The target is a CFI-box-CTERM domain-containing protein from Candidatus Faecousia sp., possibly a single domain of it: MADMIRGVCPQCGKKLEIPAELEEFSCLYCGARMRTEALRAKPVETGTVEALLAQLPGCITRYPDLHLRIGKKDFFPTFAQYEQDNAPLLQELDACCAGYPGGAEALAGHAAAVMLDGLAAHMEKDPRWGKRTRDNVFFDTKVALAIFFTPLLRKLQLELAEPLRTQLQTQWLARWPKQLWRPGDYDTLAGGFKKFRFCFITTATCAAEGKPDDCAELTAFRAFRDGWLRQRPDGPERIAEYYAVAPSIVAGVEYCDDAPARYAEIRARWLGPCYAALQRGEMERCYDTYRDMVQTLQERYGVWEAEN

The starting design is a 67-residue minibinder: MTLREFLRELARIFAGSDDFEVEPRPLRLDLEDDELVLVLKVKDKNGDIHHITVIIDGDGSVEGIRV

A model of the two together, with the target as the first chain:
Amino acid sequence: MADMIRGVCPQCGKKLEIPAELEEFSCLYCGARMRTEALRAKPVETGTVEALLAQLPGCITRYPDLHLRIGKKDFFPTFAQYEQDNAPLLQELDACCAGYPGGAEALAGHAAAVMLDGLAAHMEKDPRWGKRTRDNVFFDTKVALAIFFTPLLRKLQLELAEPLRTQLQTQWLARWPKQLWRPGDYDTLAGGFKKFRFCFITTATCAAEGKPDDCAELTAFRAFRDGWLRQRPDGPERIAEYYAVAPSIVAGVEYCDDAPARYAEIRARWLGPCYAALQRGEMERCYDTYRDMVQTLQERYGVWEAEN
Amino acid sequence: MTLREFLRELARIFAGSDDFEVEPRPLRLDLEDDELVLVLKVKDKNGDIHHITVIIDGDGSVEGIRV
């Protein structure tokens, strides 16, 4: 068996694995030349590791409002700040893997235990730690773990990342079997918090034609909704029905390989005639055409969630 | 990624597994801001129901998530 030495390049921070028989080598990533003994892991002082571990609960407990920061405006700046705040600690702890008895797996198990002990103590002091509001305390903690902490571990490409992500979930479920969660992934979450193309049929149809959000048609439809339609006795109910189903309809259209043609049909059959009616002051005709559109599209696309 | 796909990923995270059902249910419409408040009714593998509130703007983007 080849004897290998593992360590971290002092110049670029990349993890290296090299044959132990080499006296010198160059980093594969940055070209830094060093002696092999510079790469050898020092035994980690027990007191040093314990000091780092004691800080881990603070990665969650210092942030009482992360659950309020999961939307397109706040997620990215909040995550960037969260990374800036916590990456030094996490990277320093990760550097201890090579010298820790049992390596990354054992360190991850210990780290998860320390972290969950601290989280349990913190949650028990929350004023909402009562029978009716306890689930809210758990939810806030799960958001911090699933959407911020565990994604960060993987984003930083730590050796600890996968073992610690696994141990946190495993040990959490052993303590609280009904409080389910799973570790999140930054690239997936970031993809989801970016602007989606469409939620509403009118917006999606105009965008498919290259029209801006402030185009004459969308402006006219919004004025119709907020004016004439809202003032009808049944207007608020019809508006609510539309917004109840519109995201599902748009998702169903976007699922089709021929989505542009589907939007073109929606324009030609319903939204074009609606706009023409509005330009002529024919409010009832616009309303009837719009209702027919919603009913027809709900029948066509409104069941996509049920078929999955 | 579509909005449906993202809502299902959020549900998966809080259901704790790939074995879940999710039903978006509208709760409230804010016409002044073109915002829709949805409740994701998530049934996990144990049959327990979770409610996740999602705020969606007129562009179809998630503006916020609440319990």

The binder brings a helix and several strands against a broad site, which includes the target's helical F139, V143 and F193 and its loops around K72, L180 and F196. Residues numbered above 67 always belong to the target. All structures and binding effects here are computed, and they may be mistaken.

We begin with V67R, in the binder's terminal loop, where valine rests on target F139. Judged against the starting design, it confers improved predicted binding. Arginine keeps that contact and adds a salt bridge to D135 and a hydrogen bond to N136, probably because it is long enough to cross the ring and reach polar partners. This mutant becomes the parent sequence.

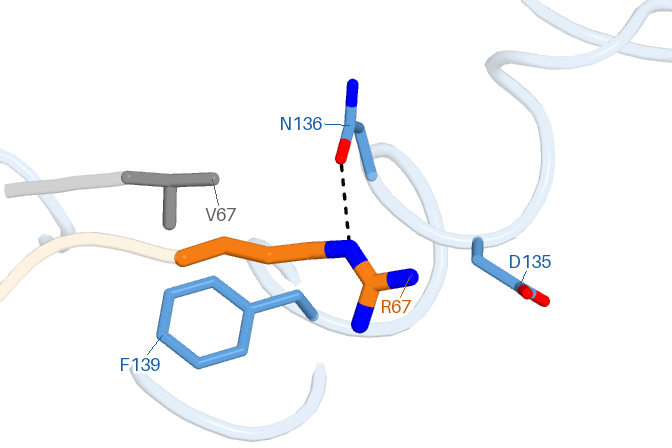
V67R beside target D135, N136 and F139, with the old side chain gray, the new one orange and target residues blue. Only one of the repeated predictions is pictured each time, with dashes for its possible hydrogen bonds; the text counts only contacts that most of the models share.

In S17G+V22L+P26I+L36S, the old serine and valine graze R182 and Y255, while the strand residues P26 and L36 lie against V303 and S248. The predicted effect is strongly favorable. The binder shifts, its M1 reaching G191 and K195 and its L3 reaching F198. The new residues themselves touch little, so the gain may come from reseating the binder. All four are carried forward.

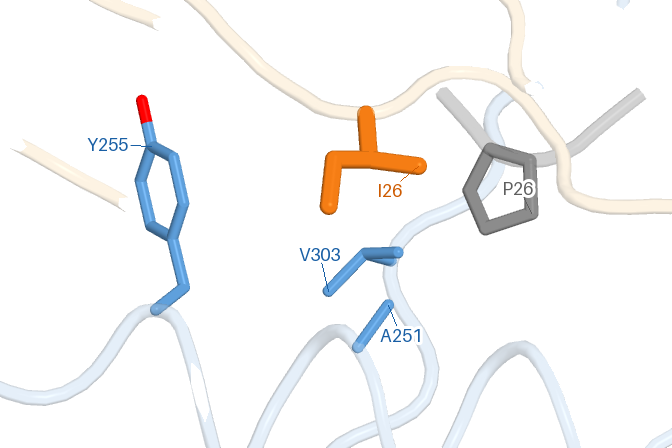
P26I near target A251, Y255 and V303, with the old binder laid onto the new pose.

S61A changes a loop serine that sits against target K72. In the model, it lowers affinity. Alanine still meets K72, but binder D59 loses a backbone hydrogen bond to R197. The hydroxyl may help organize this loop.

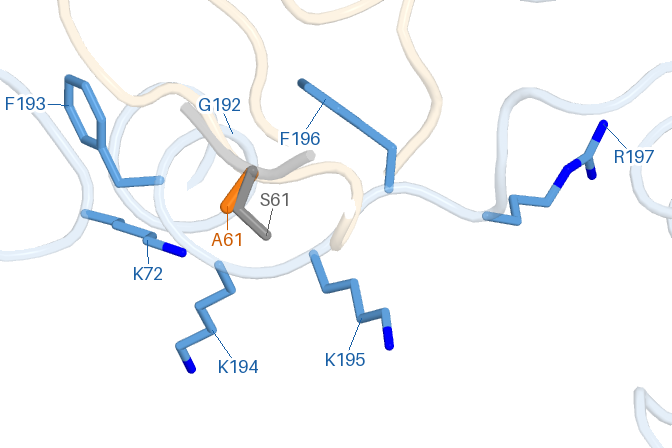
S61A with target K72 and the stretch from G192 to R197.

L3I+A15G+L27N+I65T alters two marginal positions and two well-connected ones: helical L3 touches F196, F198, A251, E254 and Y255, and strand residue I65 touches I70, F139 and V143 and pairs with the backbone of target H67. The calculation suggests much poorer binding. The pose shifts, I3 keeps only F196, and T65 has no lasting partner. Lost hydrophobic packing at both positions is a plausible cause.

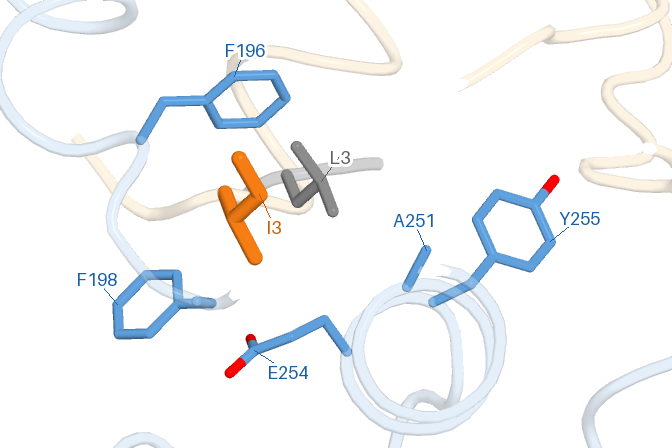
L3I with target F196, F198, A251, E254 and Y255.

L3K+R4K+F14P+V62W also replaces L3, together with R4 on Y255, F14 on F139, K142 and V143, and V62, which touches F193 and pairs with the K72 backbone. As modeled, it appears to impair binding severely. No reliable binding mode emerges, so there are no contacts to interpret. A charge among aromatics, a helical proline and an oversized tryptophan are all suspects.

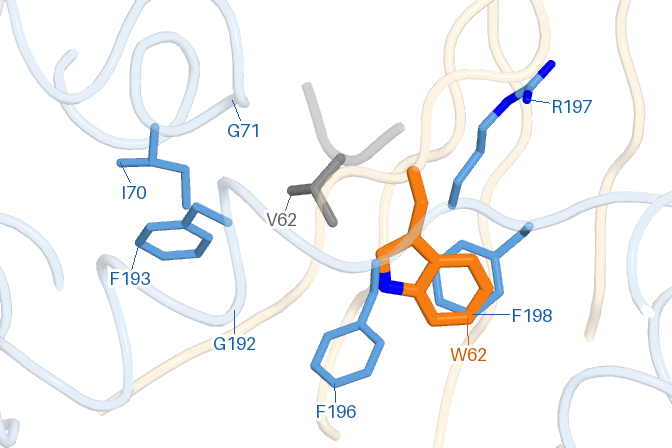
V62W near target I70, F193 and F196, with the mutant laid onto the earlier design's pose.

L29I+D48Q+G64S lies in the strands, where L29 contacts F198 and P247, D48 brushes K178, and G64 skims the target around I70. Against the parent sequence, predicted binding is diminished. I29 meets S248 instead, and the other two stay marginal. Giving up an aromatic partner may account for the drop.

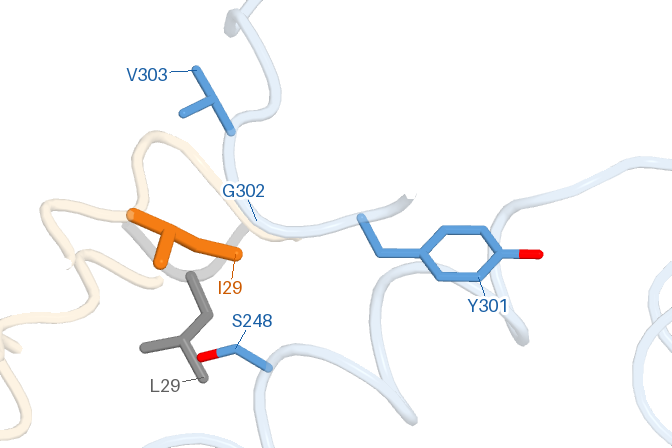
L29I near target S248, Y301 and V303, with the old binder laid onto the new pose.

L3F+R4L+R25N+G64N replaces the helix's L3 and R4, both touching Y255, along with R25, salt-bridged to E305, and the lightly engaged G64. The computed verdict is unfavorable. In a shifted pose, F3 lies on F196, F200 and P247, L4 lies on V250 and E254, and the bridge is gone. The new packing apparently fails to repay the losses.

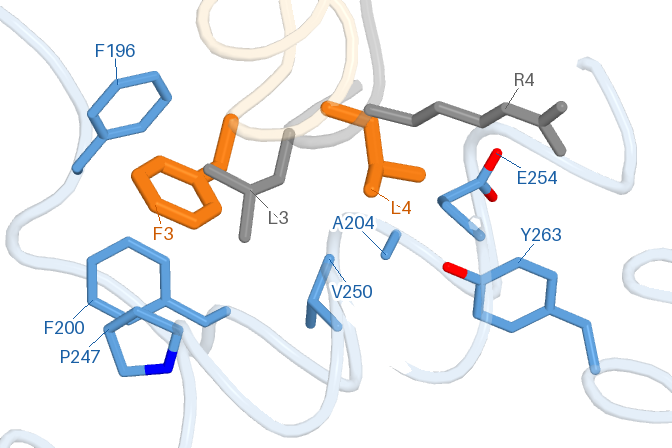
L3F and R4L near target F196, F200, P247, V250 and E254, with the old binder laid onto the new pose.

In I13T+F14Y+E63S, helical I13 contacts A146, I147, G184 and L189 and pairs with the R182 backbone. F14 occupies the F139 patch, and E63 pairs with the G71 backbone. The mutant reduces predicted affinity. T13 retains only A146, Y14 only F139, and S63 loses the pairing. Hydroxyl groups probably suit the helix's greasy surroundings poorly.

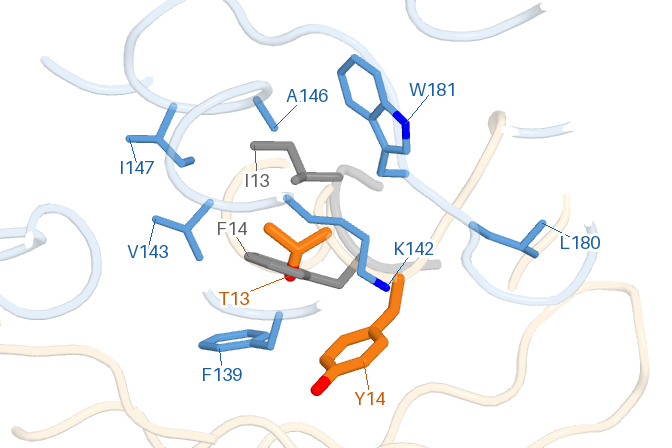
I13T and F14Y with target F139, K142, V143, A146 and I147.

G16Q puts a side chain on a loop glycine that lightly touches L180, W181 and R182. Modeling points to poorer binding. Glutamine gains L173 and a backbone hydrogen bond to Q169, but binder M1, F6 and E9 lose contacts with T188, L189 and D185. A local gain seems to unsettle the helix.

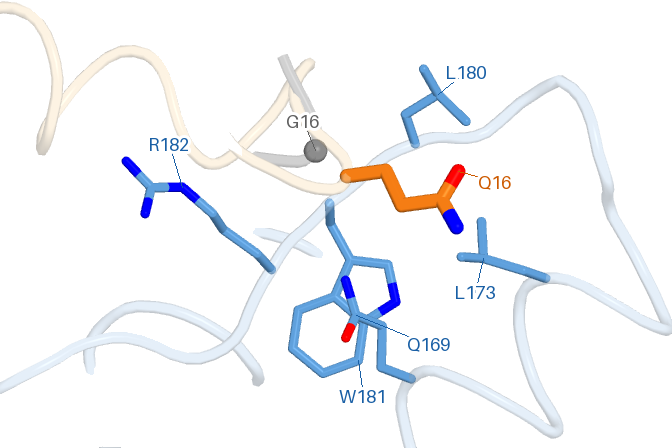
G16Q with target Q169, L173 and L180 to R182.

I13Y alone enlarges the isoleucine lying against A146, I147 and L189. In the model, it appears to weaken binding greatly. Tyrosine keeps most of those neighbors and hydrogen-bonds to the D185 backbone, yet binder M1 loses T188 and G191, and F6 loses L189. The ring may wedge the helix away. Together with the threonine mutant, this suggests a need for a medium-sized hydrophobe.

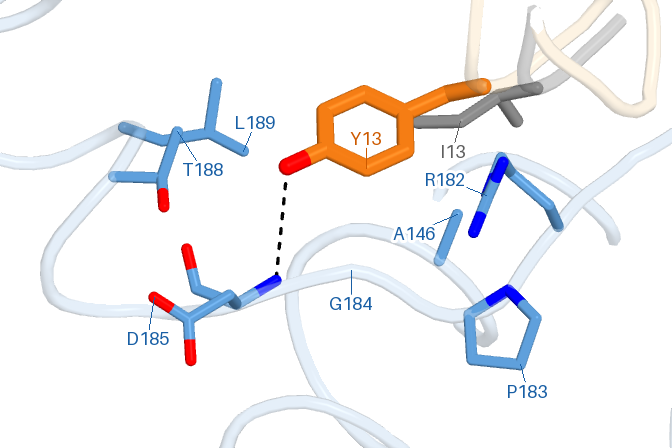
I13Y with target A146, R182 to D185, and L189.

I26P+G64S+I65V+R67A changes two lightly engaged strand residues, plus I65, on I70, F139 and V143, and R67, bonded to D135 and N136. Predicted binding falls far below that of the parent sequence. The pose shifts and P26 gains a backbone hydrogen bond to W304, but V65 keeps only I70 and A67 only F139. Losing arginine's polar bonds likely contributes, given what V67R did alone.

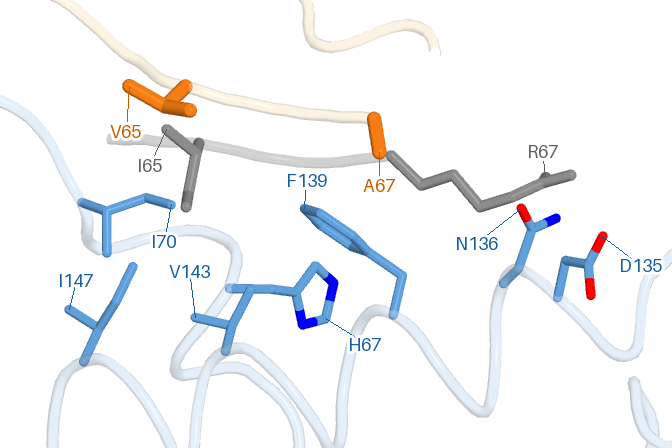
I65V and R67A with target I70, D135, N136, F139 and V143.

L3P+R12G+L38A+G60A involves three residues that meet F198: L3 and L38 through packing, and G60 through its backbone. R12 lies against the like-charged R182. The prediction is strongly unfavorable. The binder adopts a different pose, with P3 touching only F196 and both alanines disengaged. Proline and glycine may also destabilize the helix.

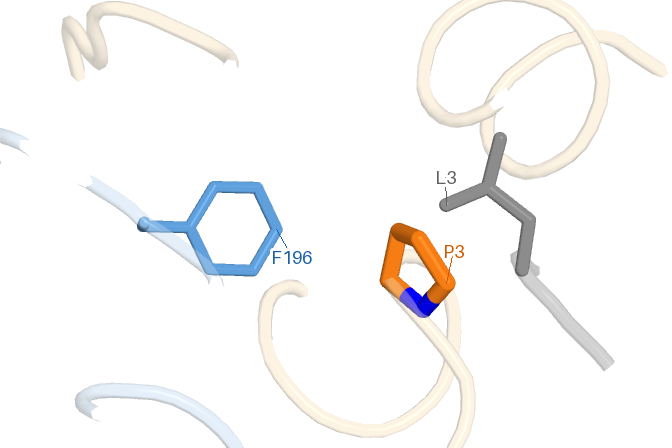
L3P beside target F196, with the old binder laid onto the new pose.

N46V changes a loop asparagine that only brushes target L180. It lowers the computed affinity. Valine touches just as little, while binder F6 and E9 lose L189 and D185. The local contacts do not explain this.

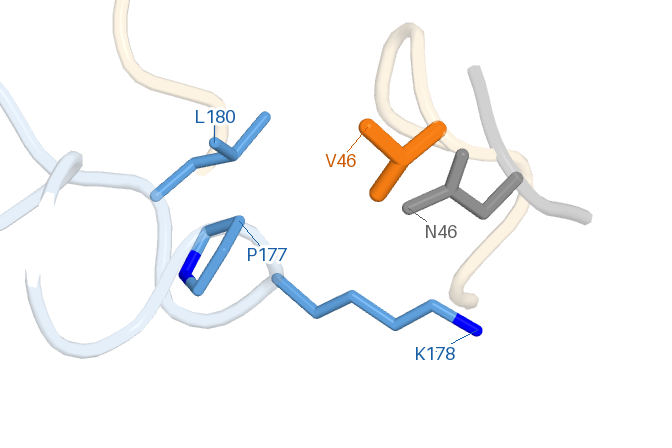
N46V near target P177, K178 and L180.

R12S+P24V+E63L replaces the arginine beside R182 and two strand residues whose backbones bond to the target, P24 at Y255 and E63 at G71. The calculation suggests better binding. With a shift in pose, S12 hydrogen-bonds to R182, L63 lies against K72, binder D57 forms a salt bridge with K72, and V24 makes only glancing contact. Replacing charge repulsion with a hydrogen bond probably helps, though the three effects cannot be separated. This mutant is the new parent sequence.

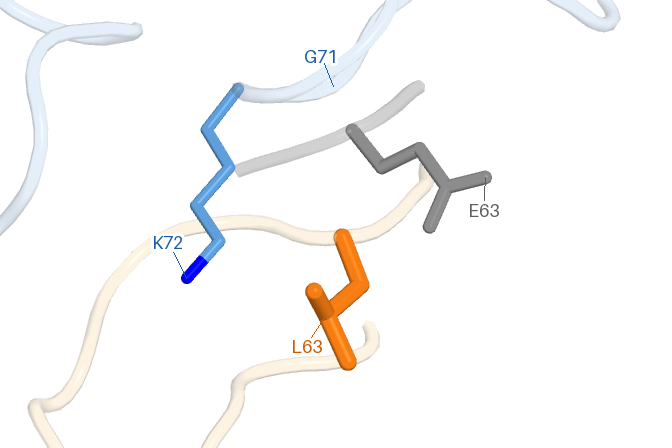
E63L beside target G71 and K72.

L63S tests that leucine on K72 by itself. As modeled, it appears to impair binding. Serine hardly reaches the target, the pose shifts, and both the D57 bridge and binder S61's hydrogen bond to F196 disappear. Leucine plausibly steadies the aliphatic stem of K72.

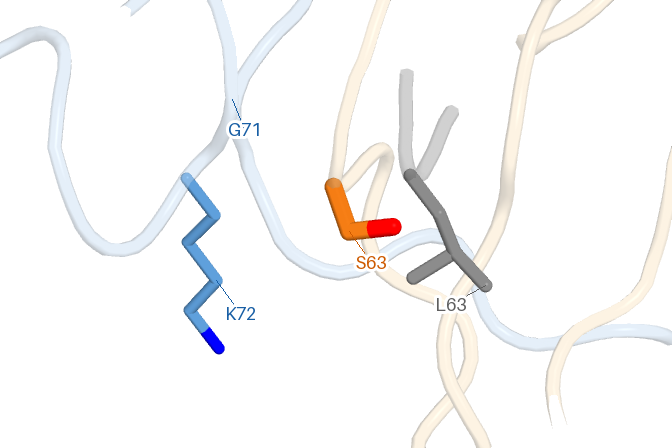
L63S beside target G71 and K72.

T2S+E21K+D34M is peripheral: T2 grazes E254, E21 has no regular partner, and D34 grazes Y243. Predicted binding is essentially unchanged. M34 settles against Y243 and binder L31 against A240, but these additions seem to count for little, and the parent sequence stays.

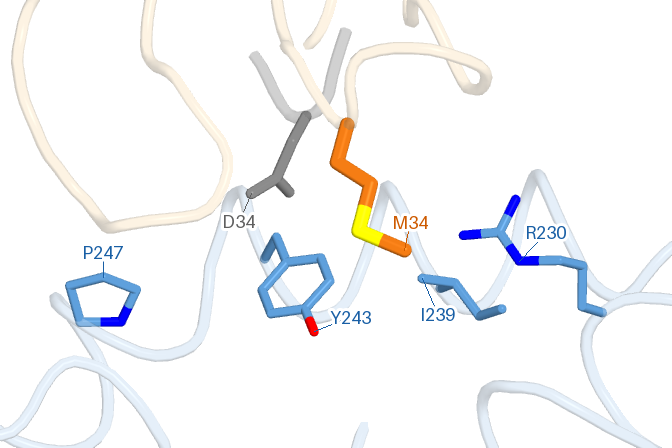
D34M near target R230, I239, Y243 and P247.

The best design overall carries R12S+S17G+V22L+P24V+P26I+L36S+E63L+V67R. It has a confidently modeled interface and is predicted to bind far better than the starting design: MTLREFLRELASIFAGGDDFELEVRILRLDLEDDESVLVLKVKDKNGDIHHITVIIDGDGSVLGIRR

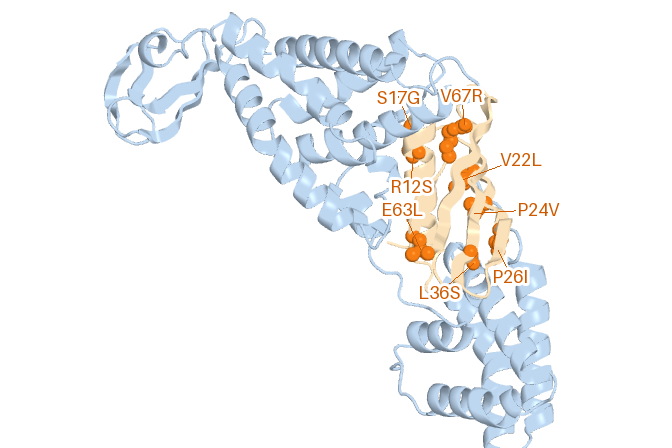
The final complex, with the target pale blue, the binder pale orange and side chains that differ from the start as orange spheres.

The predictions favor a hydrophobic center: binder F6 on L189 and F193, F14 on F139 and V143, V62 on F193, and I65 on I70, with isoleucine at 13 and its backbone paired to R182. Around that center they favor arginine at 67 reaching toward D135 and N136, leucine at 63 beside K72, serine at 61 and glycine at 16. Less certainly, because they were only changed alongside others, they favor leucine at 3 and a small, neutral hydrogen-bonding residue at 12.

They argue against a bulky ring at 13, a short polar residue at 63 and, more tentatively, helical prolines or smaller side chains at 65. A new contact is no guarantee of better predicted binding, particularly when the helix loses its hold on T188 and L189 in exchange.